The target is the CxC5 like cysteine cluster associated with KDZ domain-containing protein from Synergistales, possibly just one domain of it.

Target sequence: MQETPCCPRFDPEPWDGKTNEWNEKPFLAATMPVLFHMPFPRLVNRTMTRLWQRAQEYSIAPDMEDFLLLVHDPSPWKSRYYLAVTGVHPDLEKDMVTFSGTFICRVFDGPYNDVPKFMAEADAWLRSIDKTPKEHFFFFTTCPRCARIYGHNYMVDFVRV

Starting binder sequence: MDKYEKIFNKEVDKIEKEHPDKKEEIQGPILQQLLKKILNFAKEKKNLEILLKLLEIFAKFFL

The two are predicted to dock like this:
Amino acid sequence: MQETPCCPRFDPEPWDGKTNEWNEKPFLAATMPVLFHMPFPRLVNRTMTRLWQRAQEYSIAPDMEDFLLLVHDPSPWKSRYYLAVTGVHPDLEKDMVTFSGTFICRVFDGPYNDVPKFMAEADAWLRSIDKTPKEHFFFFTTCPRCARIYGHNYMVDFVRV
Amino acid sequence: MDKYEKIFNKEVDKIEKEHPDKKEEIQGPILQQLLKKILNFAKEKKNLEILLKLLEIFAKFFL
Repeated sequence: MQETPCCPRFDPEPWDGKTNEWNEKPFLAATMPVLFHMPFPRLVNRTMTRLWQRAQEYSIAPDMEDFLLLVHDPSPWKSRYYLAVTGVHPDLEKDMVTFSGTFICRVFDGPYNDVPKFMAEADAWLRSIDKTPKEHFFFFTTCPRCARIYGHNYMVDFVRV
Repeated sequence: MDKYEKIFNKEVDKIEKEHPDKKEEIQGPILQQLLKKILNFAKEKKNLEILLKLLEIFAKFFL
């Protein structure tokens, strides 16, 4: 293909407002440093590659249409990446985490630097419908290069309520 | 211009000269916002060594 985007084009319609009821949904986790919530690009690539390779090595990698990578920054200096996987593997147990509960999605289109603004918008919207937002996990659907090509930088805020 | 801004501007100019192929990216909105956060953090901490270290990290790992 000519200048081909590395990410598929994202359709926001089925995601925005979607409610997900998870019961011990398995994820493979990794932690990495960031600077003011800005990830180090080479470290991001290595971390994502390693997560995917480990999921494949242990036969728990999802089909690509089911790909979901959640990002949660507990501070401006640390980021946690959660790759959805098809099951728990005993040899990965210390890097496995499961999520349970109700996760409501909001789709945002905009620059990565607006994430704090998007979180506040999601919080306000959830409170207006009598939901109490507890934690935000972001699925960044598009890398910066593909976002430039598509003219959209969609991200999905998974908010645990 | 205060001493943090003077040193910051000098070091960013040096970084741009050392990475001529990245000049447009450095001057772009994403990396400029990171550079501004670095400057403001060092000014808040009143610590020039923090400024220089963070600019070194910026040049090494973001370029």

All structures and binding effects here are model predictions, so experiments might show something different.

## Candidate 1

With Q to A at position 33, K to P at 37 and F to K at 41, the binder is expected to bind less tightly. In the reference, the starting design, these helix 3 residues hydrogen-bond to target N113, lie against F36, and touch F36 and W77, respectively. The candidate has no reliable pose, perhaps because proline disrupts the helix and lysine replaces a ring beside target aromatics.

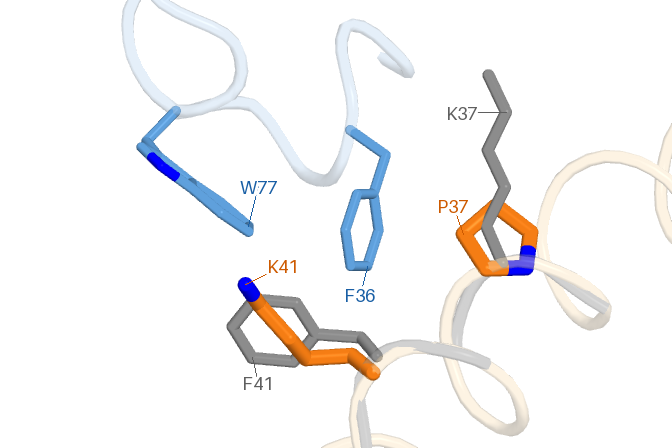
F to K at 41 and K to P at 37, overlaid on the reference pose near target F36 and W77, with old side chains gray, new ones orange and target residues blue. Throughout, dashed lines are the polar contacts of just the one model drawn; the discussion ignores those that don't recur across predictions.

## Candidate 2

In silico, F to I at position 41, L to F at 54 and F to Y at 61 should lower affinity. Binder F41 loses its ring, while helix 4 gains bulk where L54 grazes target L35 and F36, and a hydroxyl where F61 meets F40. No convincing pose emerges to separate these effects.

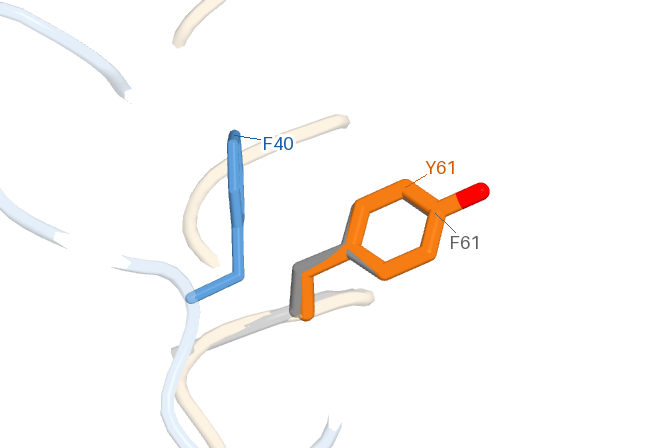
F to Y at 61, overlaid on the reference pose beside target F40.

## Candidate 3

The predicted outcome of L to Y at position 34, I to P at 57 and F to L at 61 is a loss of binding. Binder L34 sits against target L35, F36 and M38, while I57 and F61 meet F40. The candidate cannot be placed confidently. Tyrosine may crowd the first site, and proline may distort helix 4.

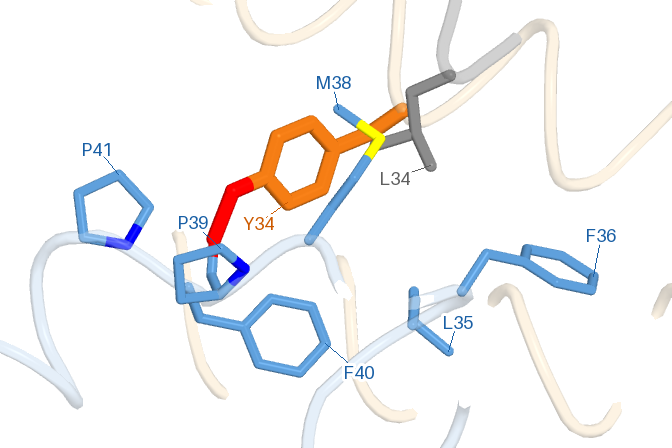
L to Y at 34, with target L35, F36, M38 and F40.

## Candidate 4

Once F to Y at position 41 and F to Q at 61 are made, binding is expected to increase. Binder Y41 keeps the contacts with target F36 and W77, and Q61 still meets F40, although binder F62 loses target L35. Both mutations add polarity, which may suit partly exposed sites, but the contacts do not explain the gain. This candidate becomes the reference.

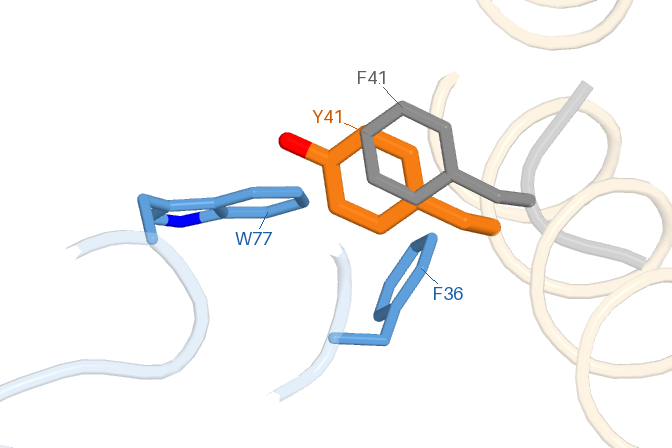
F to Y at 41, beside target F36 and W77.

## Candidate 5

The thing to know about I to A at position 30, L to S at 34 and Y to H at 41 is that together they greatly weaken the predicted interaction. The old side chains cover target M38, L35, F36 and W77 between them. Shrinking them probably strips too much nonpolar surface from helix 3, and no dependable pose remains.

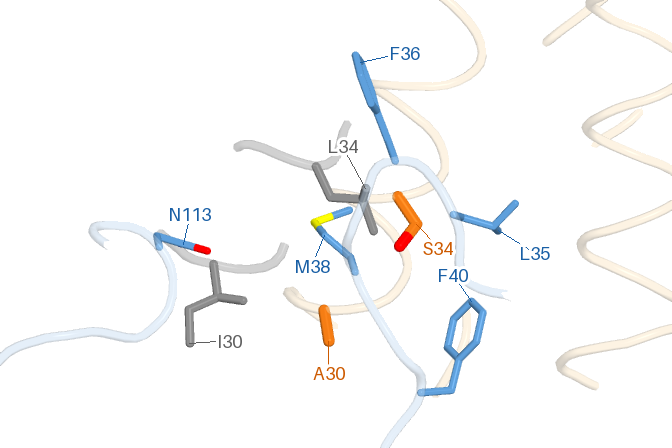
L to S at 34 and I to A at 30, with target L35, F36 and M38.

## Candidate 6

Against the target, Q to N at position 33 and I to V at 57 make for about the same predicted binding. The shorter binder N33 loses the hydrogen bond and only brushes target N113, while V57 still reaches F40. That hydrogen bond therefore looks dispensable. The reference stays.

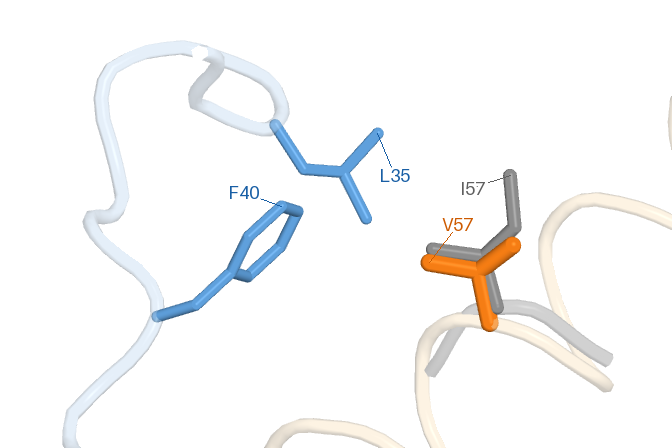
I to V at 57, near target L35 and F40.

## Candidate 7

With P to Q at position 29, Q to A at 33 and K to L at 37, the binder is expected to bind far less tightly, and its placement is uncertain. Binder P29 hardly meets target N113, and the Q33 hydrogen bond seems optional. That casts suspicion on losing K37, whose long chain lies against target F36, though the mutation is not isolated.

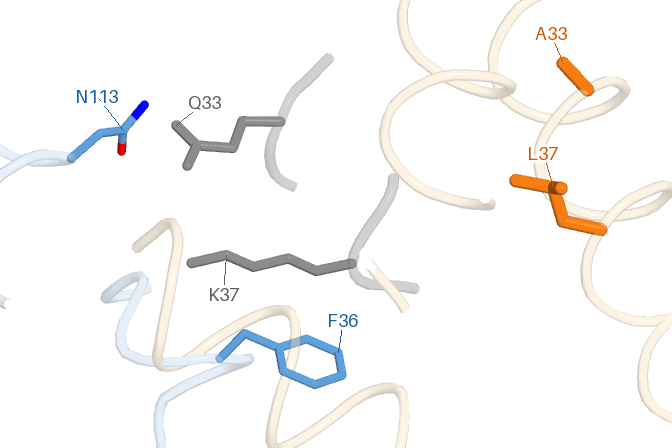
Q to A at 33 and K to L at 37, overlaid on the reference pose near target F36 and N113.

## Candidate 8

In silico, P to S at position 29, Q to L at 33 and K to L at 37 should lower affinity sharply. Again no trustworthy pose forms. This candidate and the previous one both remove binder P29, which may shape helix 3, and both put a shorter, branched leucine beside target F36. Either change could be responsible.

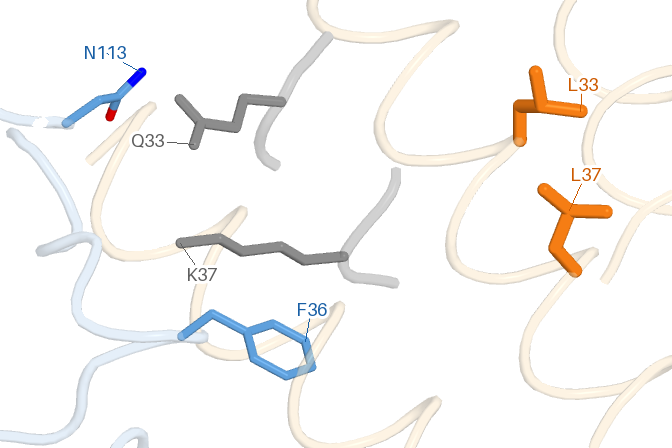
Q to L at 33 and K to L at 37, overlaid on the reference pose near target F36 and N113.

## Candidate 9

For I to Q at position 30, Q to L at 33 and Q to K at 61, the computed outcome is weaker engagement. The new side chains still touch target M38, N113 and F40, respectively, and binder F62 regains target L35, but the N113 hydrogen bond is gone. Polar glutamine may suit M38 poorly, and lysine brings positive charge near target R42.

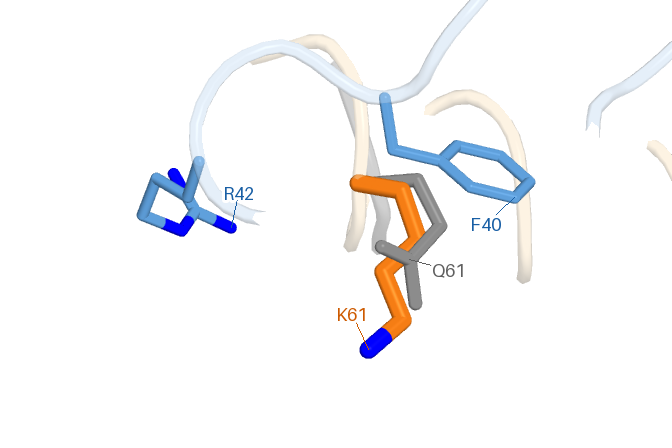
Q to K at 61, with target F40 and R42.

## Candidate 10

Once Q to N at position 33, K to G at 46 and F to V at 62 are introduced, binding is expected to increase greatly. Binder N33 only skims target N113, and loop position 46 has no lasting contact before or after. On helix 4, V62 keeps target M38 and F40 but gives up P39 and P41. A smaller side chain there, or a more flexible loop, may help the helices settle, though the contacts alone do not explain the gain. All three mutations enter the reference.

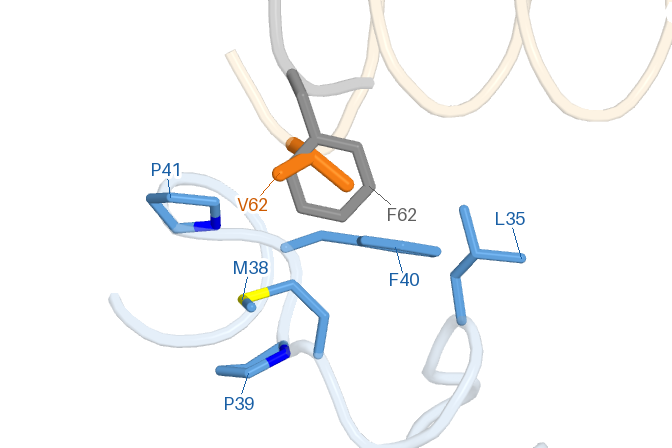
F to V at 62, with target M38, P39, F40 and P41.

## Candidate 11

Taken together, K to R at position 14, I to M at 30 and L to Y at 31 strengthen the predicted interaction. Binder I30 and L31 only graze target M38 in the reference, whereas M30 and Y31 both rest against it. A flexible methionine and an aromatic ring plausibly enclose its sulfur-containing side chain better. Position 14, on helix 1, has no steady target contact either way. This candidate is the new reference.

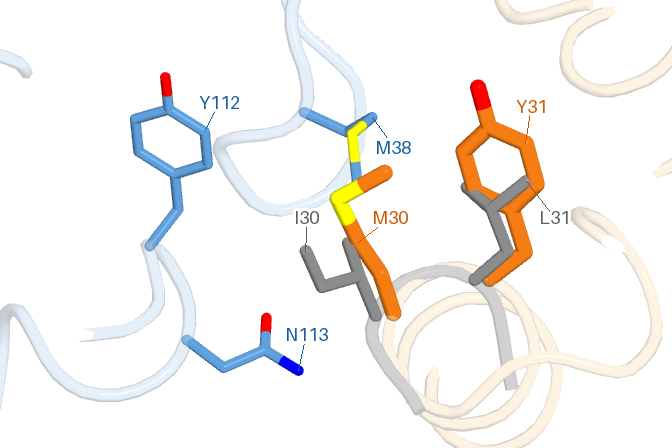
I to M at 30 and L to Y at 31, near target M38, Y112 and N113.

## Candidate 12

Against the target, I to Y at position 38, I to V at 57 and Q to K at 61 make for a much worse predicted binder, with no credible pose. Binder I38 fits against target L35 and F36, while I57 and Q61 touch F40. V57 and K61 each retain a pose in earlier candidates, so crowding by Y38 is the likeliest cause.

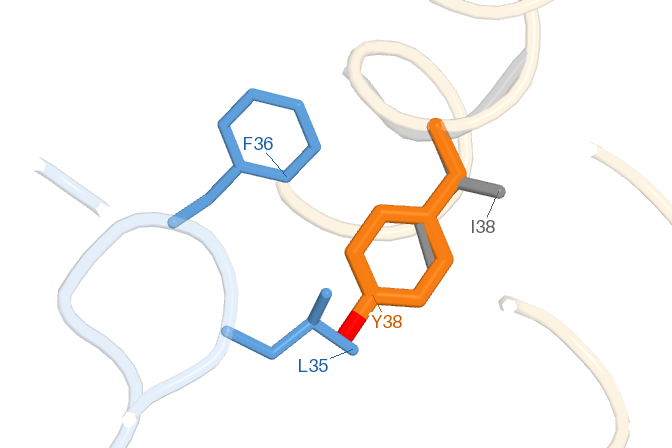
I to Y at 38, overlaid on the reference pose beside target L35 and F36.

## Candidate 13

With K to I at position 53, Q to F at 61 and V to F at 62, the binder is expected to bind far less tightly. Position 53 makes no steady contact, and F61 still meets target F40. Binder F62 adds target L35, P39 and P41, and N33 now reaches N113, but Y31 loses M38. The restored rings may shift the binder at the expense of that contact. A broader footprint need not mean better predicted binding.

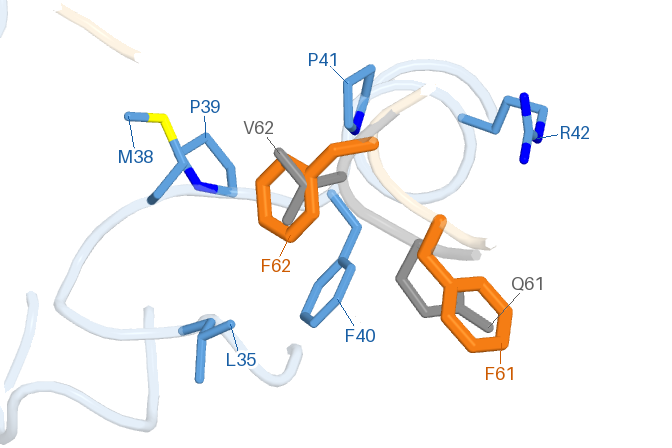
V to F at 62 and Q to F at 61, along target M38 to R42.

## Candidate 14

In silico, N to Y at position 33, I to F at 38 and Y to L at 41 should reduce affinity substantially. Position 33 is peripheral, but binder I38 and Y41 both bear on target F36. The pose becomes unreliable, as it does in the other candidates that put a ring at 38 or remove the ring at 41.

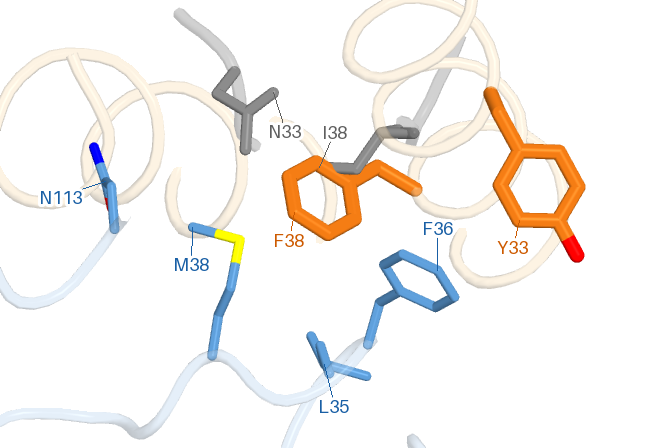
I to F at 38 and N to Y at 33, with target L35, F36 and N113.

## Candidate 15

The predicted outcome of Y to A at position 41 and L to N at 63 is a large loss of binding, with no well-defined pose. The binder's terminal L63 makes only glancing contact with target R42. The likelier cause is alanine, which cannot span target F36 and W77 as tyrosine does.

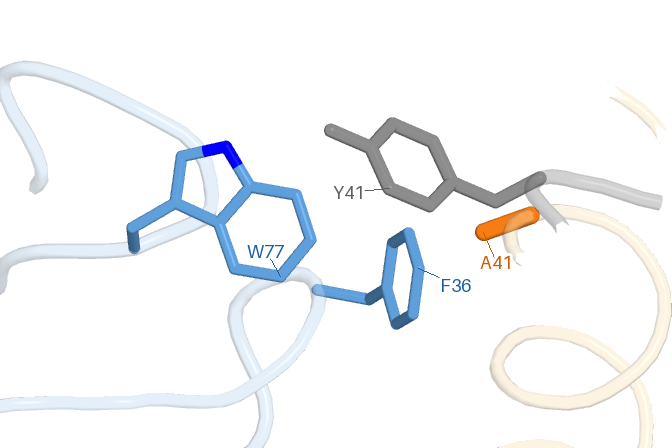
Y to A at 41, beside target F36 and W77.

## Candidate 16

Once N to L at position 33, I to Q at 38 and L to M at 63 are made, binding is expected to fall steeply, and the pose is unresolved. Binder N33 and L63 scarcely reach target N113 and R42. This points toward Q38, which places a polar amide against nonpolar target L35 and F36.

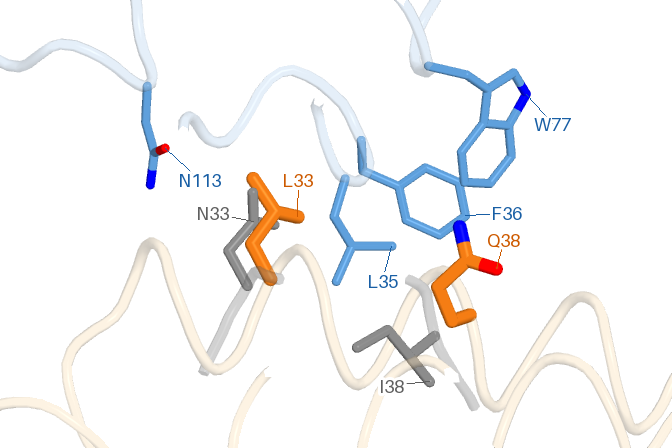
I to Q at 38 and N to L at 33, overlaid on the reference pose near target L35, F36 and N113.

## What the target wants

The best design is candidate 11, which includes the mutations of candidates 4 and 10. It has a confidently modelled interface and is predicted to bind far better than the start.

Final binder sequence: MDKYEKIFNKEVDRIEKEHPDKKEEIQGPMYQNLLKKILNYAKEKGNLEILLKLLEIFAKQVL

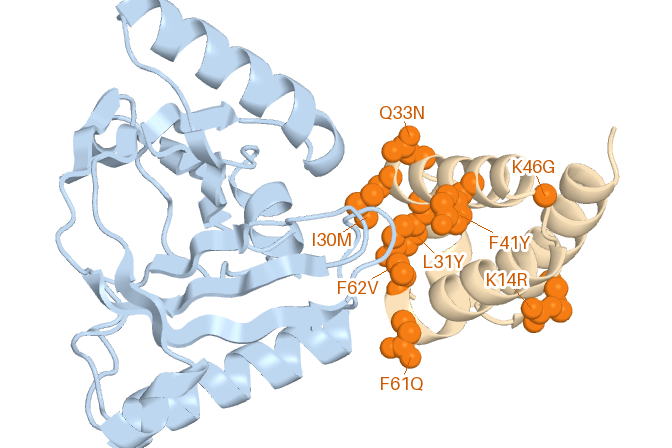
The final complex, with the target pale blue, the binder pale orange and side chains that differ from the start as orange spheres.

The predictions favor nonpolar cover for the target's loop residues L35, F36, M38, F40 and W77. On binder helix 3, that means M30 and Y31 against M38, leucine at 34, the long chain of K37 against F36, isoleucine at 38, and a tyrosine or phenylalanine ring at 41 across F36 and W77.

On helix 4, they favor modest side chains around target F40: isoleucine or valine at 57, glutamine at 61 and valine at 62. Binder K60 adds a backbone hydrogen bond with target R42, while the hydrogen bond to N113 appears unnecessary.

Since the mutations always come in groups, these preferences are inferences. The predictions argue against new prolines within the binding helices, rings or polar groups at 34 and 38, leucine at 37, losing the six-membered ring at 41, and restoring the phenylalanine pair at 61 and 62.